Mutating a minibinder against a fungal D-lactate dehydratase

The target is a D-lactate dehydratase from Agaricales, possibly a single domain of the enzyme. Its binding site is a largely hydrophobic surface formed by helices, strands and loops rich in proline and glycine.

Target sequence: MPVVLFVDYPHTKLYAPLIDHKFQDKYDLLVVPGGAKGADTISKNANVQELVRQYYEKKLVGMICAGSLAAKTSGLPKQPLTSHPSVKKQLEKDFEYSEESVVISGNGNLVTSRGPGTAFPFALALVEILCGTKKRTEVQNPMVFPPGTPF

The starting design was a helical minibinder of 67 residues: QEDPLIRATGDPSIRIIATVFASVLASIEDPKKRAEILAEQSRAFSSFFKDEEERREFIESILSFLS

Computed backbone of the complex, before any changes:
């Protein structure tokens, strides 16, 4: 089942696929999840594509793993982007493909990351954008990360 | 009135982190594997929970929401 997730600061909500425009203005963040089957289905959904464009223009979009396919299918402009390596060939001609753990583009409105191993750097980048650097530091400092976590 | 993710964390920044991990777990179809990954990853911010019971409740809330 395709999953498109929204976070409303200060109210956090998770949604299965959104097919109704009346929810599009309630949230601060759209996260497009990965997964080979889910990401392909989600990125081809016209309502998801419209939400991606709206959040890219005015709010914040995060895409992780194969979820970055939605940047192409939504028609986002050429800019730096990363993804799971399995979808690199689908993206590298349309974007400035990067292998960094987290890539911030769209004048700060698009954040992409690579997979489960970069989930913490991805999440902390979103915290910094939405809540500020001081808050990111307060959250990150008490965390105990596995060795080699790519920040 | 309280969303389980909101109740478990209380902190808006932790809600963002929980949402990211839920989005990663949503791509994993095996419920046992979801639980294993979430239990491992939530240890990175175990200091935000009062005790292990609260962390366990947080894990169960995310897994229930995804099911």

Nothing here was made or assayed, and all structures and binding effects are computed predictions. Each candidate carried mutations in the binder and was compared with the reference, the best design up to that point.

1. L5→A was expected to reduce affinity. In the reference, L5 of the binder's first helix rested against target L14. The candidate could not be placed reliably on the target, perhaps because alanine is too short to maintain that hydrophobic contact. Leucine stayed.

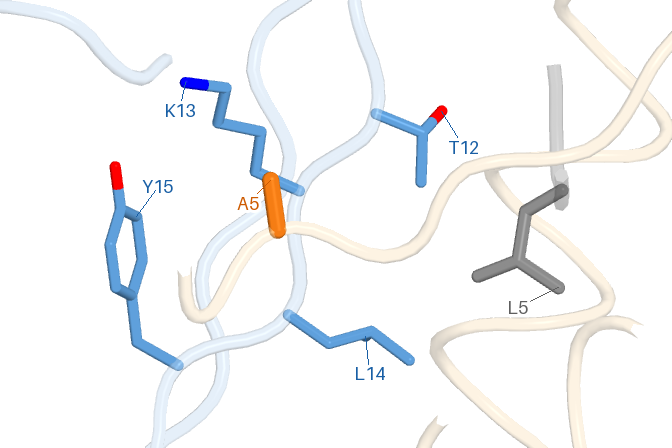
L5→A laid onto the reference pose near target T12, K13, L14 and Y15, with the old side chain gray, the new one orange and target residues blue. Only one of the repeated predictions is pictured each time, with dashes for its possible hydrogen bonds; only those that persist from model to model count as bonds in the text.

2. With S23→E, predicted affinity decreased. Binder S23, in helix 2, had lain against target P33, and the glutamate version gave no dependable binding mode. A longer, charged side chain probably fits poorly beside a nonpolar proline ring. The mutation was dropped.

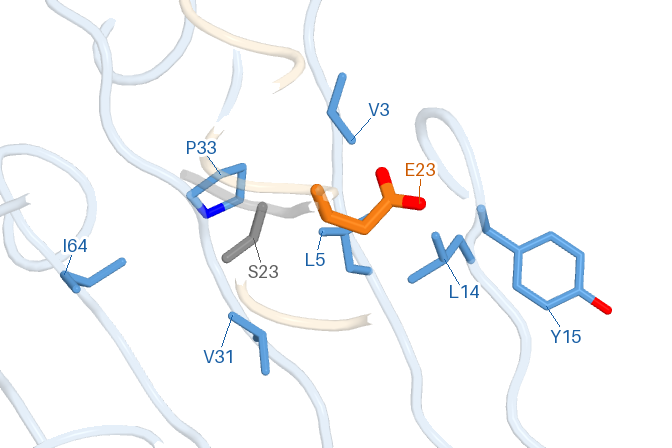
S23→E laid onto the reference pose near target L5, V31, P33 and I64.

3. I6→L + D11→E + V20→I lowered predicted affinity and was discarded. Binder I6 had only grazed target H11 and T12, loop residue D11 had formed a salt bridge with target K135, and V20 had met target F122 and A123. Each mutation preserved the side chain's chemistry while changing its shape or length. With the new pose uncertain, the loss could not be assigned to any one of them.

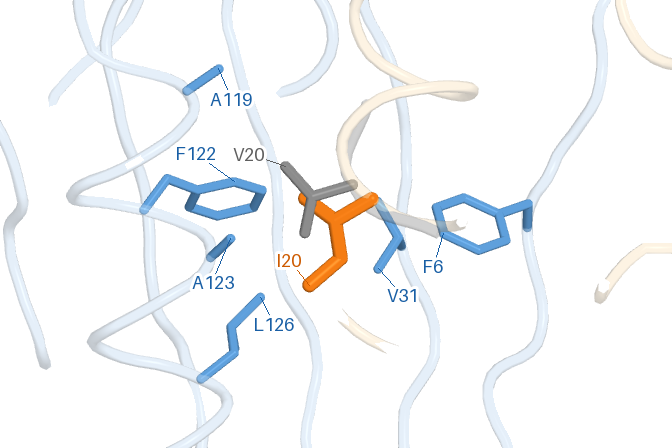
V20→I beside target V31, F122, A123 and L126.

4. Predicted affinity fell with I16→K. The binder's isoleucine, in helix 2, had nestled against target V127 and L130, whereas the candidate had no clear placement. Burying a charge among aliphatic side chains is costly, which likely explains the result. I16 was retained.

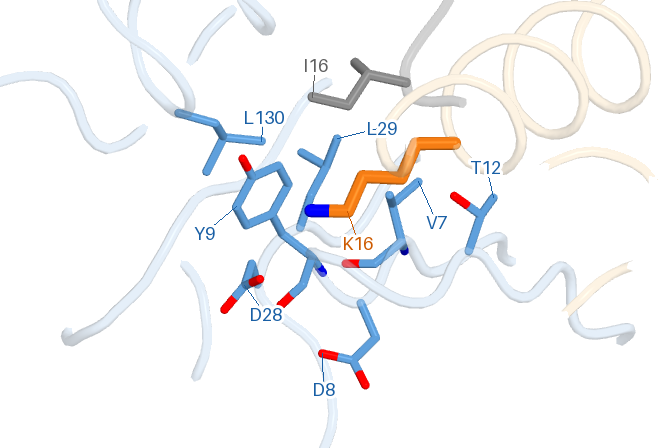
I16→K laid onto the reference pose near target V7, Y9 and L130.

5. I17→V + V20→I was expected to enhance affinity, and this candidate became the reference. Binder I17 had merely brushed the target, but in a shifted pose the smaller V17 settled against target F120, A123, L124 and M143. Binder I20 kept the contacts with target F122 and A123. Binder V24, I37 and Q41 gained target A119, P116 and P146, respectively, while binder S13, I16 and F48 lost target V127, L130 and V139. Trimming one side chain and enlarging its neighbor may have seated helix 2 better. Since V20→I also appeared in candidate 3, its company evidently mattered.

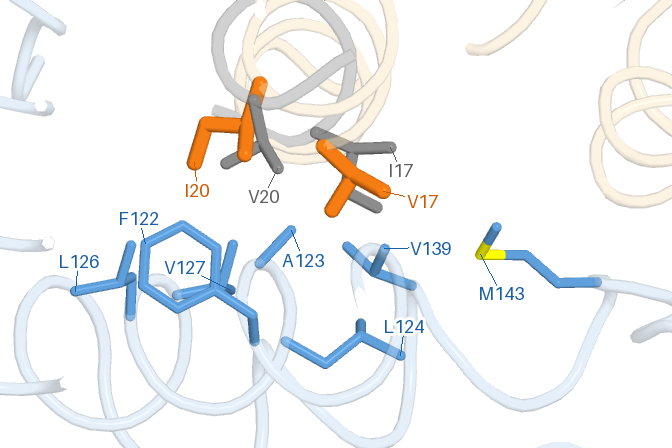
I17→V + V20→I against target F122, A123, L124 and M143.

6. S27→Y + R43→Y + I62→V sharply reduced predicted affinity, leaving the reference in place. Binder S27 had sat against target G34, R43 had skimmed target V144, and I62 had made no lasting contact. A tyrosine ring might crowd the target's glycine loop, but without a trustworthy pose or separate mutations this remained a guess.

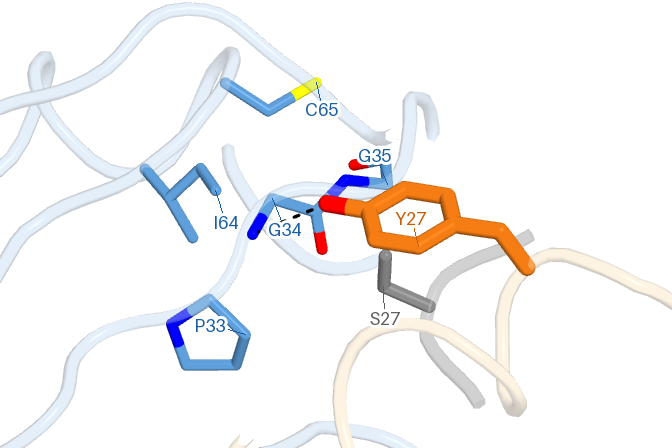
S27→Y by target P33, G34 and G35.

7. For R15→K + Q41→E + F45→W, predicted affinity decreased greatly. Binder R15 had had no stable partner, but in helix 3, Q41 had lain against target F120 and P146, and F45 against target F120 and M143. The candidate found no convincing pose and was rejected. Added charge and a larger ring could each have disturbed the fit around target F120.

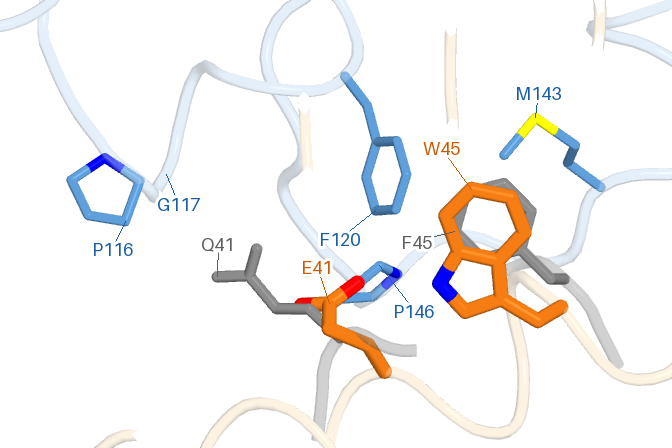
Q41→E + F45→W near target P116, F120, M143 and P146.

8. S27→Q left predicted affinity about the same. Where the binder's serine had met target G34, glutamine also reached P33 and G35. The end of helix 2 thus had room for a flexible polar side chain, though the wider contact brought no clear benefit. The reference kept serine.

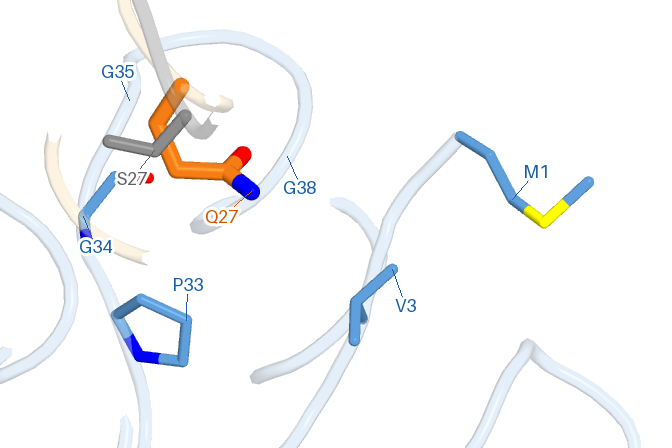
S27→Q alongside target P33, G34 and G35.

9. D11→Q + A44→F was expected to reduce affinity substantially and was set aside. Binder D11 had paired with target K135, although it also lay near the like charge of target E138. Binder A44 had fitted against target F120 and F145, with a backbone hydrogen bond to the backbone of target V144. No reliable complex emerged. Glutamine cannot form the salt bridge, and phenylalanine could force the backbones apart, so either may have contributed.

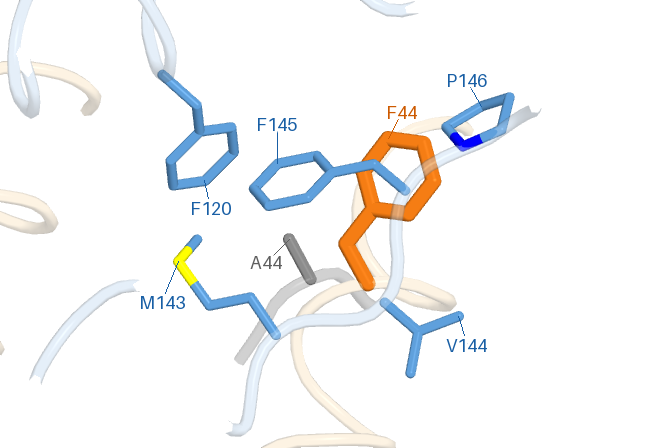
A44→F among target F120, M143, V144 and F145.

10. Predicted affinity increased with S13→A + T19→G + S47→P, and all three were carried into the new reference. Binder A13 touched target K135 as serine had. Binder T19 no longer had a steady contact by this stage, and G19 only lightly approached target L5 and L14. At binder position 47, serine's hydrogen bond to the backbone of target P142 gave way to nonpolar contact between the prolines. Removing hydroxyl groups may have made the surface easier to bury, but the contacts did not single out a cause.

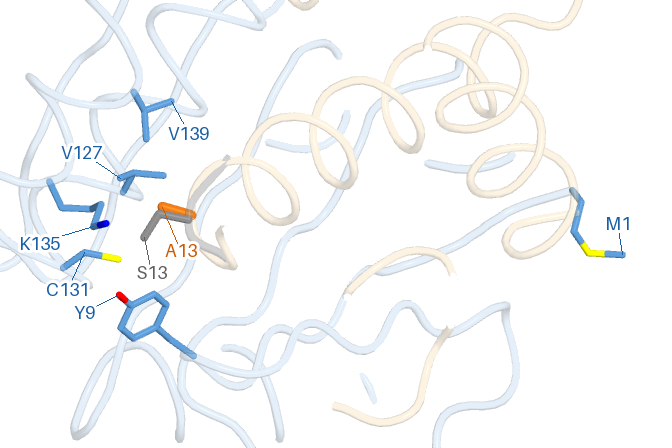
S13→A near target V127, C131, K135 and V139.

11. S27→Q + E52→D made little difference to predicted affinity and was not adopted. The binder's glutamine added target P33 to the existing G34 contact, while position 52 in helix 4 stayed clear of the target with either acid. As in candidate 8, longer reach at position 27 offered no evident advantage.

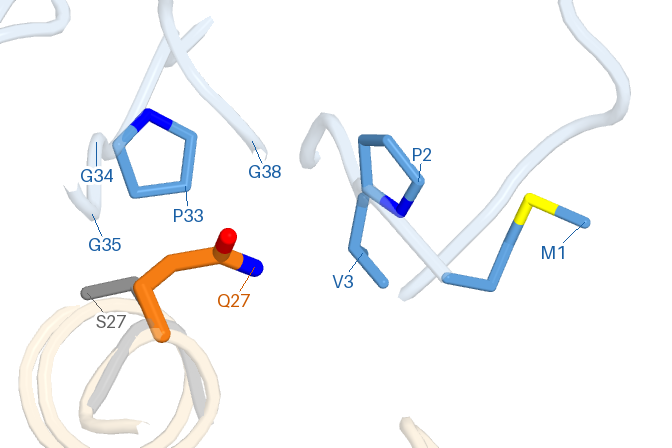
S27→Q next to target P33, G34 and G35.

12. I37→F + I59→H decreased predicted affinity. In helix 3, binder F37 kept isoleucine's contact with target P116 and added A119, while position 59 had no steady contact before or after. Binder P12 and R15 gained target T12, R15 through a backbone-directed hydrogen bond. However, binder V17 lost target F120 and A123, and binder Q41 also lost F120. The ring may have displaced this central packing, or histidine may have unsettled the binder's fold. Neither mutation was kept.

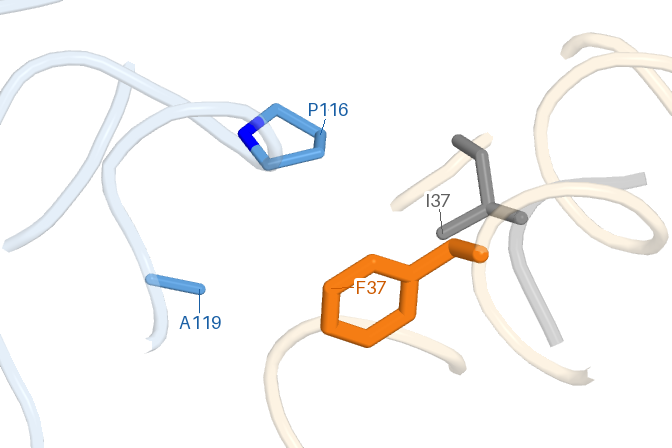
I37→F facing target P116 and A119.

13. V24→E + I37→F + F48→H was expected to reduce affinity, so the reference stood. Binder E24 retained valine's contacts with target I64, P116 and A119 and hydrogen-bonded to the backbone of target G34. Binder F37 stayed on target P116. Binder H48 bonded to the backbone of target V139 and kept P142 but lost M143. Elsewhere, binder I28 gained target P116 and binder I20 lost target L126. The new hydrogen bonds may not have repaid the cost of burying polar groups.

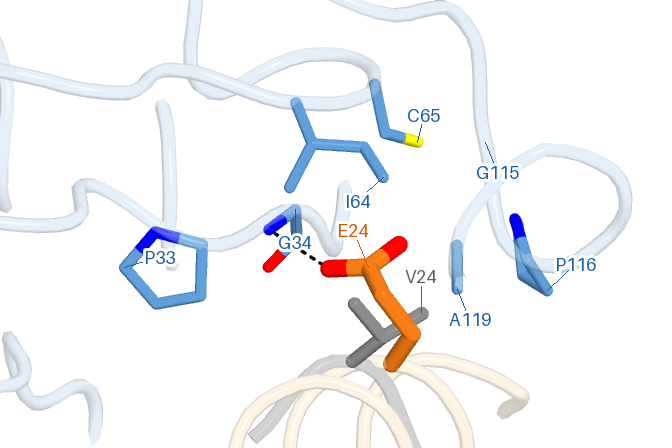
V24→E near target G34, I64, P116 and A119.

14. With I37→F + F48→H, predicted affinity again fell. Binder F37 touched target P116 and A119, and H48 bonded to the backbone of target V139, contacting V139 and P142 but no longer M143. Binder I28 and E40 picked up target P116 and P146, respectively. This pair was therefore unfavorable even without V24→E, although the share of each mutation was unresolved. Both were dropped.

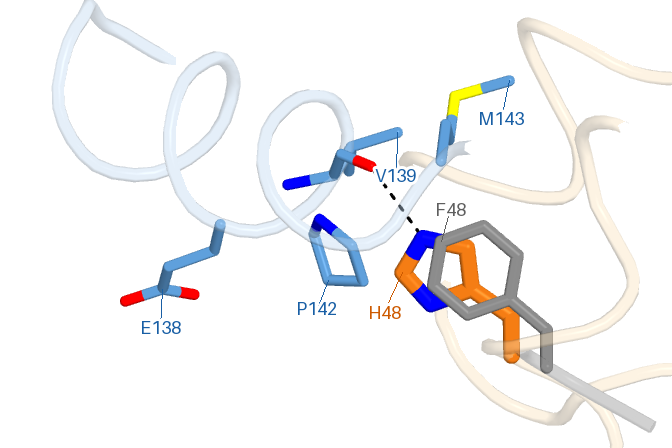
F48→H beside target V139, P142 and M143.

15. L66→V increased predicted affinity and gave a new reference. Near the binder's C terminus, leucine had touched target L14, whereas valine made no persistent contact. Meanwhile, binder Q41 gained a hydrogen bond to the backbone of target P116. The shorter side chain may have let the binder settle differently, but the local contacts did not explain the gain.

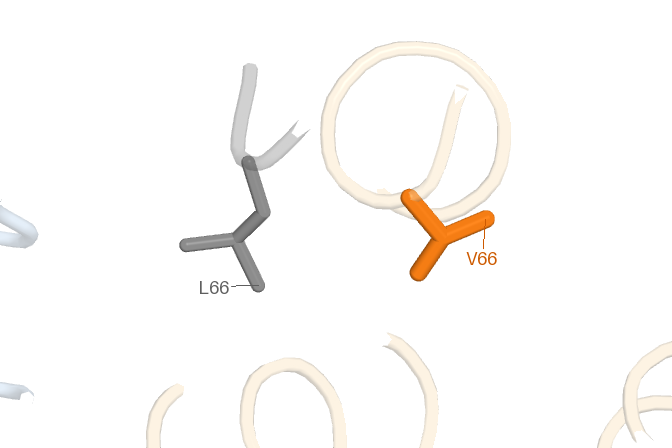
L66→V with the old binder laid onto the new pose and no target residue close enough to be drawn.

16. A large decrease in predicted affinity followed E2→L + V24→E + F48→H, which was rejected. Binder position 2, previously free, now touched target L14. Binder E24 again bonded to the backbone of target G34 but lost P116, while H48 bonded to the backbone of target V139 and kept P142 and M143. Binder I20 lost target V31, binder I37 lost target P116, and the hydrogen bond from binder Q41 to that proline disappeared. Polar groups at 24 and 48 had again accompanied a loss, here perhaps through loosening around target P116.

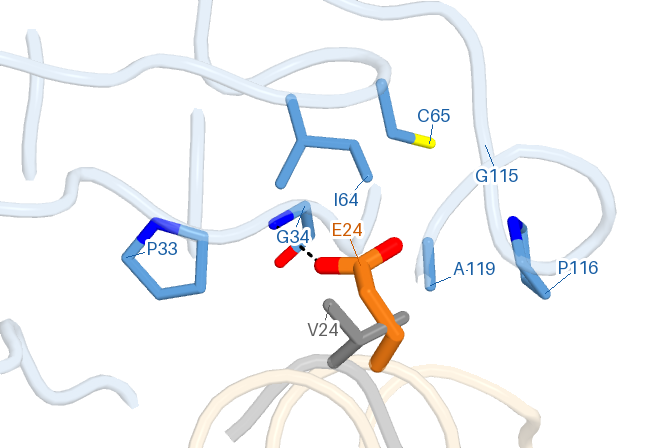
V24→E by target G34, I64, P116 and A119.

The best design overall was candidate 15, carrying S13→A + I17→V + T19→G + V20→I + S47→P + L66→V. Its predicted affinity was far higher than that of the start, and its interface was modelled with confidence.

Final sequence: QEDPLIRATGDPAIRIVAGIFASVLASIEDPKKRAEILAEQSRAFSPFFKDEEERREFIESILSFVS

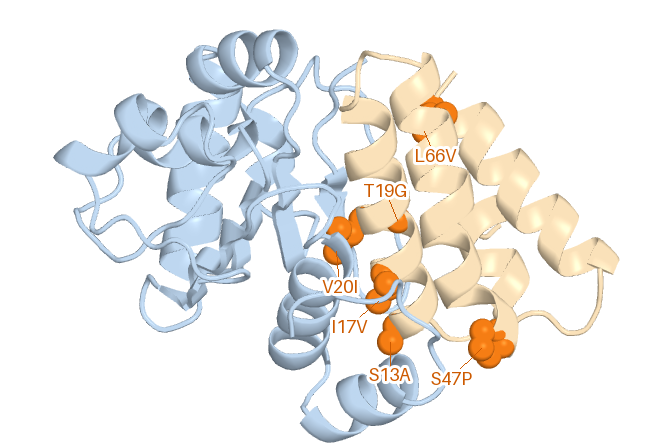
The final complex, with the target pale blue, the binder pale orange and side chains that differ from the start as orange spheres.

For this target, the predictions favor a closely fitted hydrophobic face on binder helix 2. That means I16 against target V7, Y9 and V127, the pairing of V17 and I20 around target A123, and V24 against target I64, P116 and A119. Target F120 is a hub, surrounded by binder V17, F21, Q41, A44 and F45. Along helix 3, the favored set is aliphatic I37 on target P116, small A44 with its backbone bonded to target V144, and nonpolar P47 and F48 over the target's P142 loop. Polar anchors complete the interface: binder D11 pairs with target K135, and binder R15 and Q41 bond to the backbones of target P10 and P116.

The predictions accept serine or glutamine at binder position 27 and prefer valine to leucine at 66. They disfavor charge at 16 or 23 and, in the starting design, alanine at 5. More tentatively, because these mutations came only in combinations, they argue against larger rings at 27, 37, 44 or 45 and against trading hydrophobic residues at 24 and 48 for hydrogen bonds.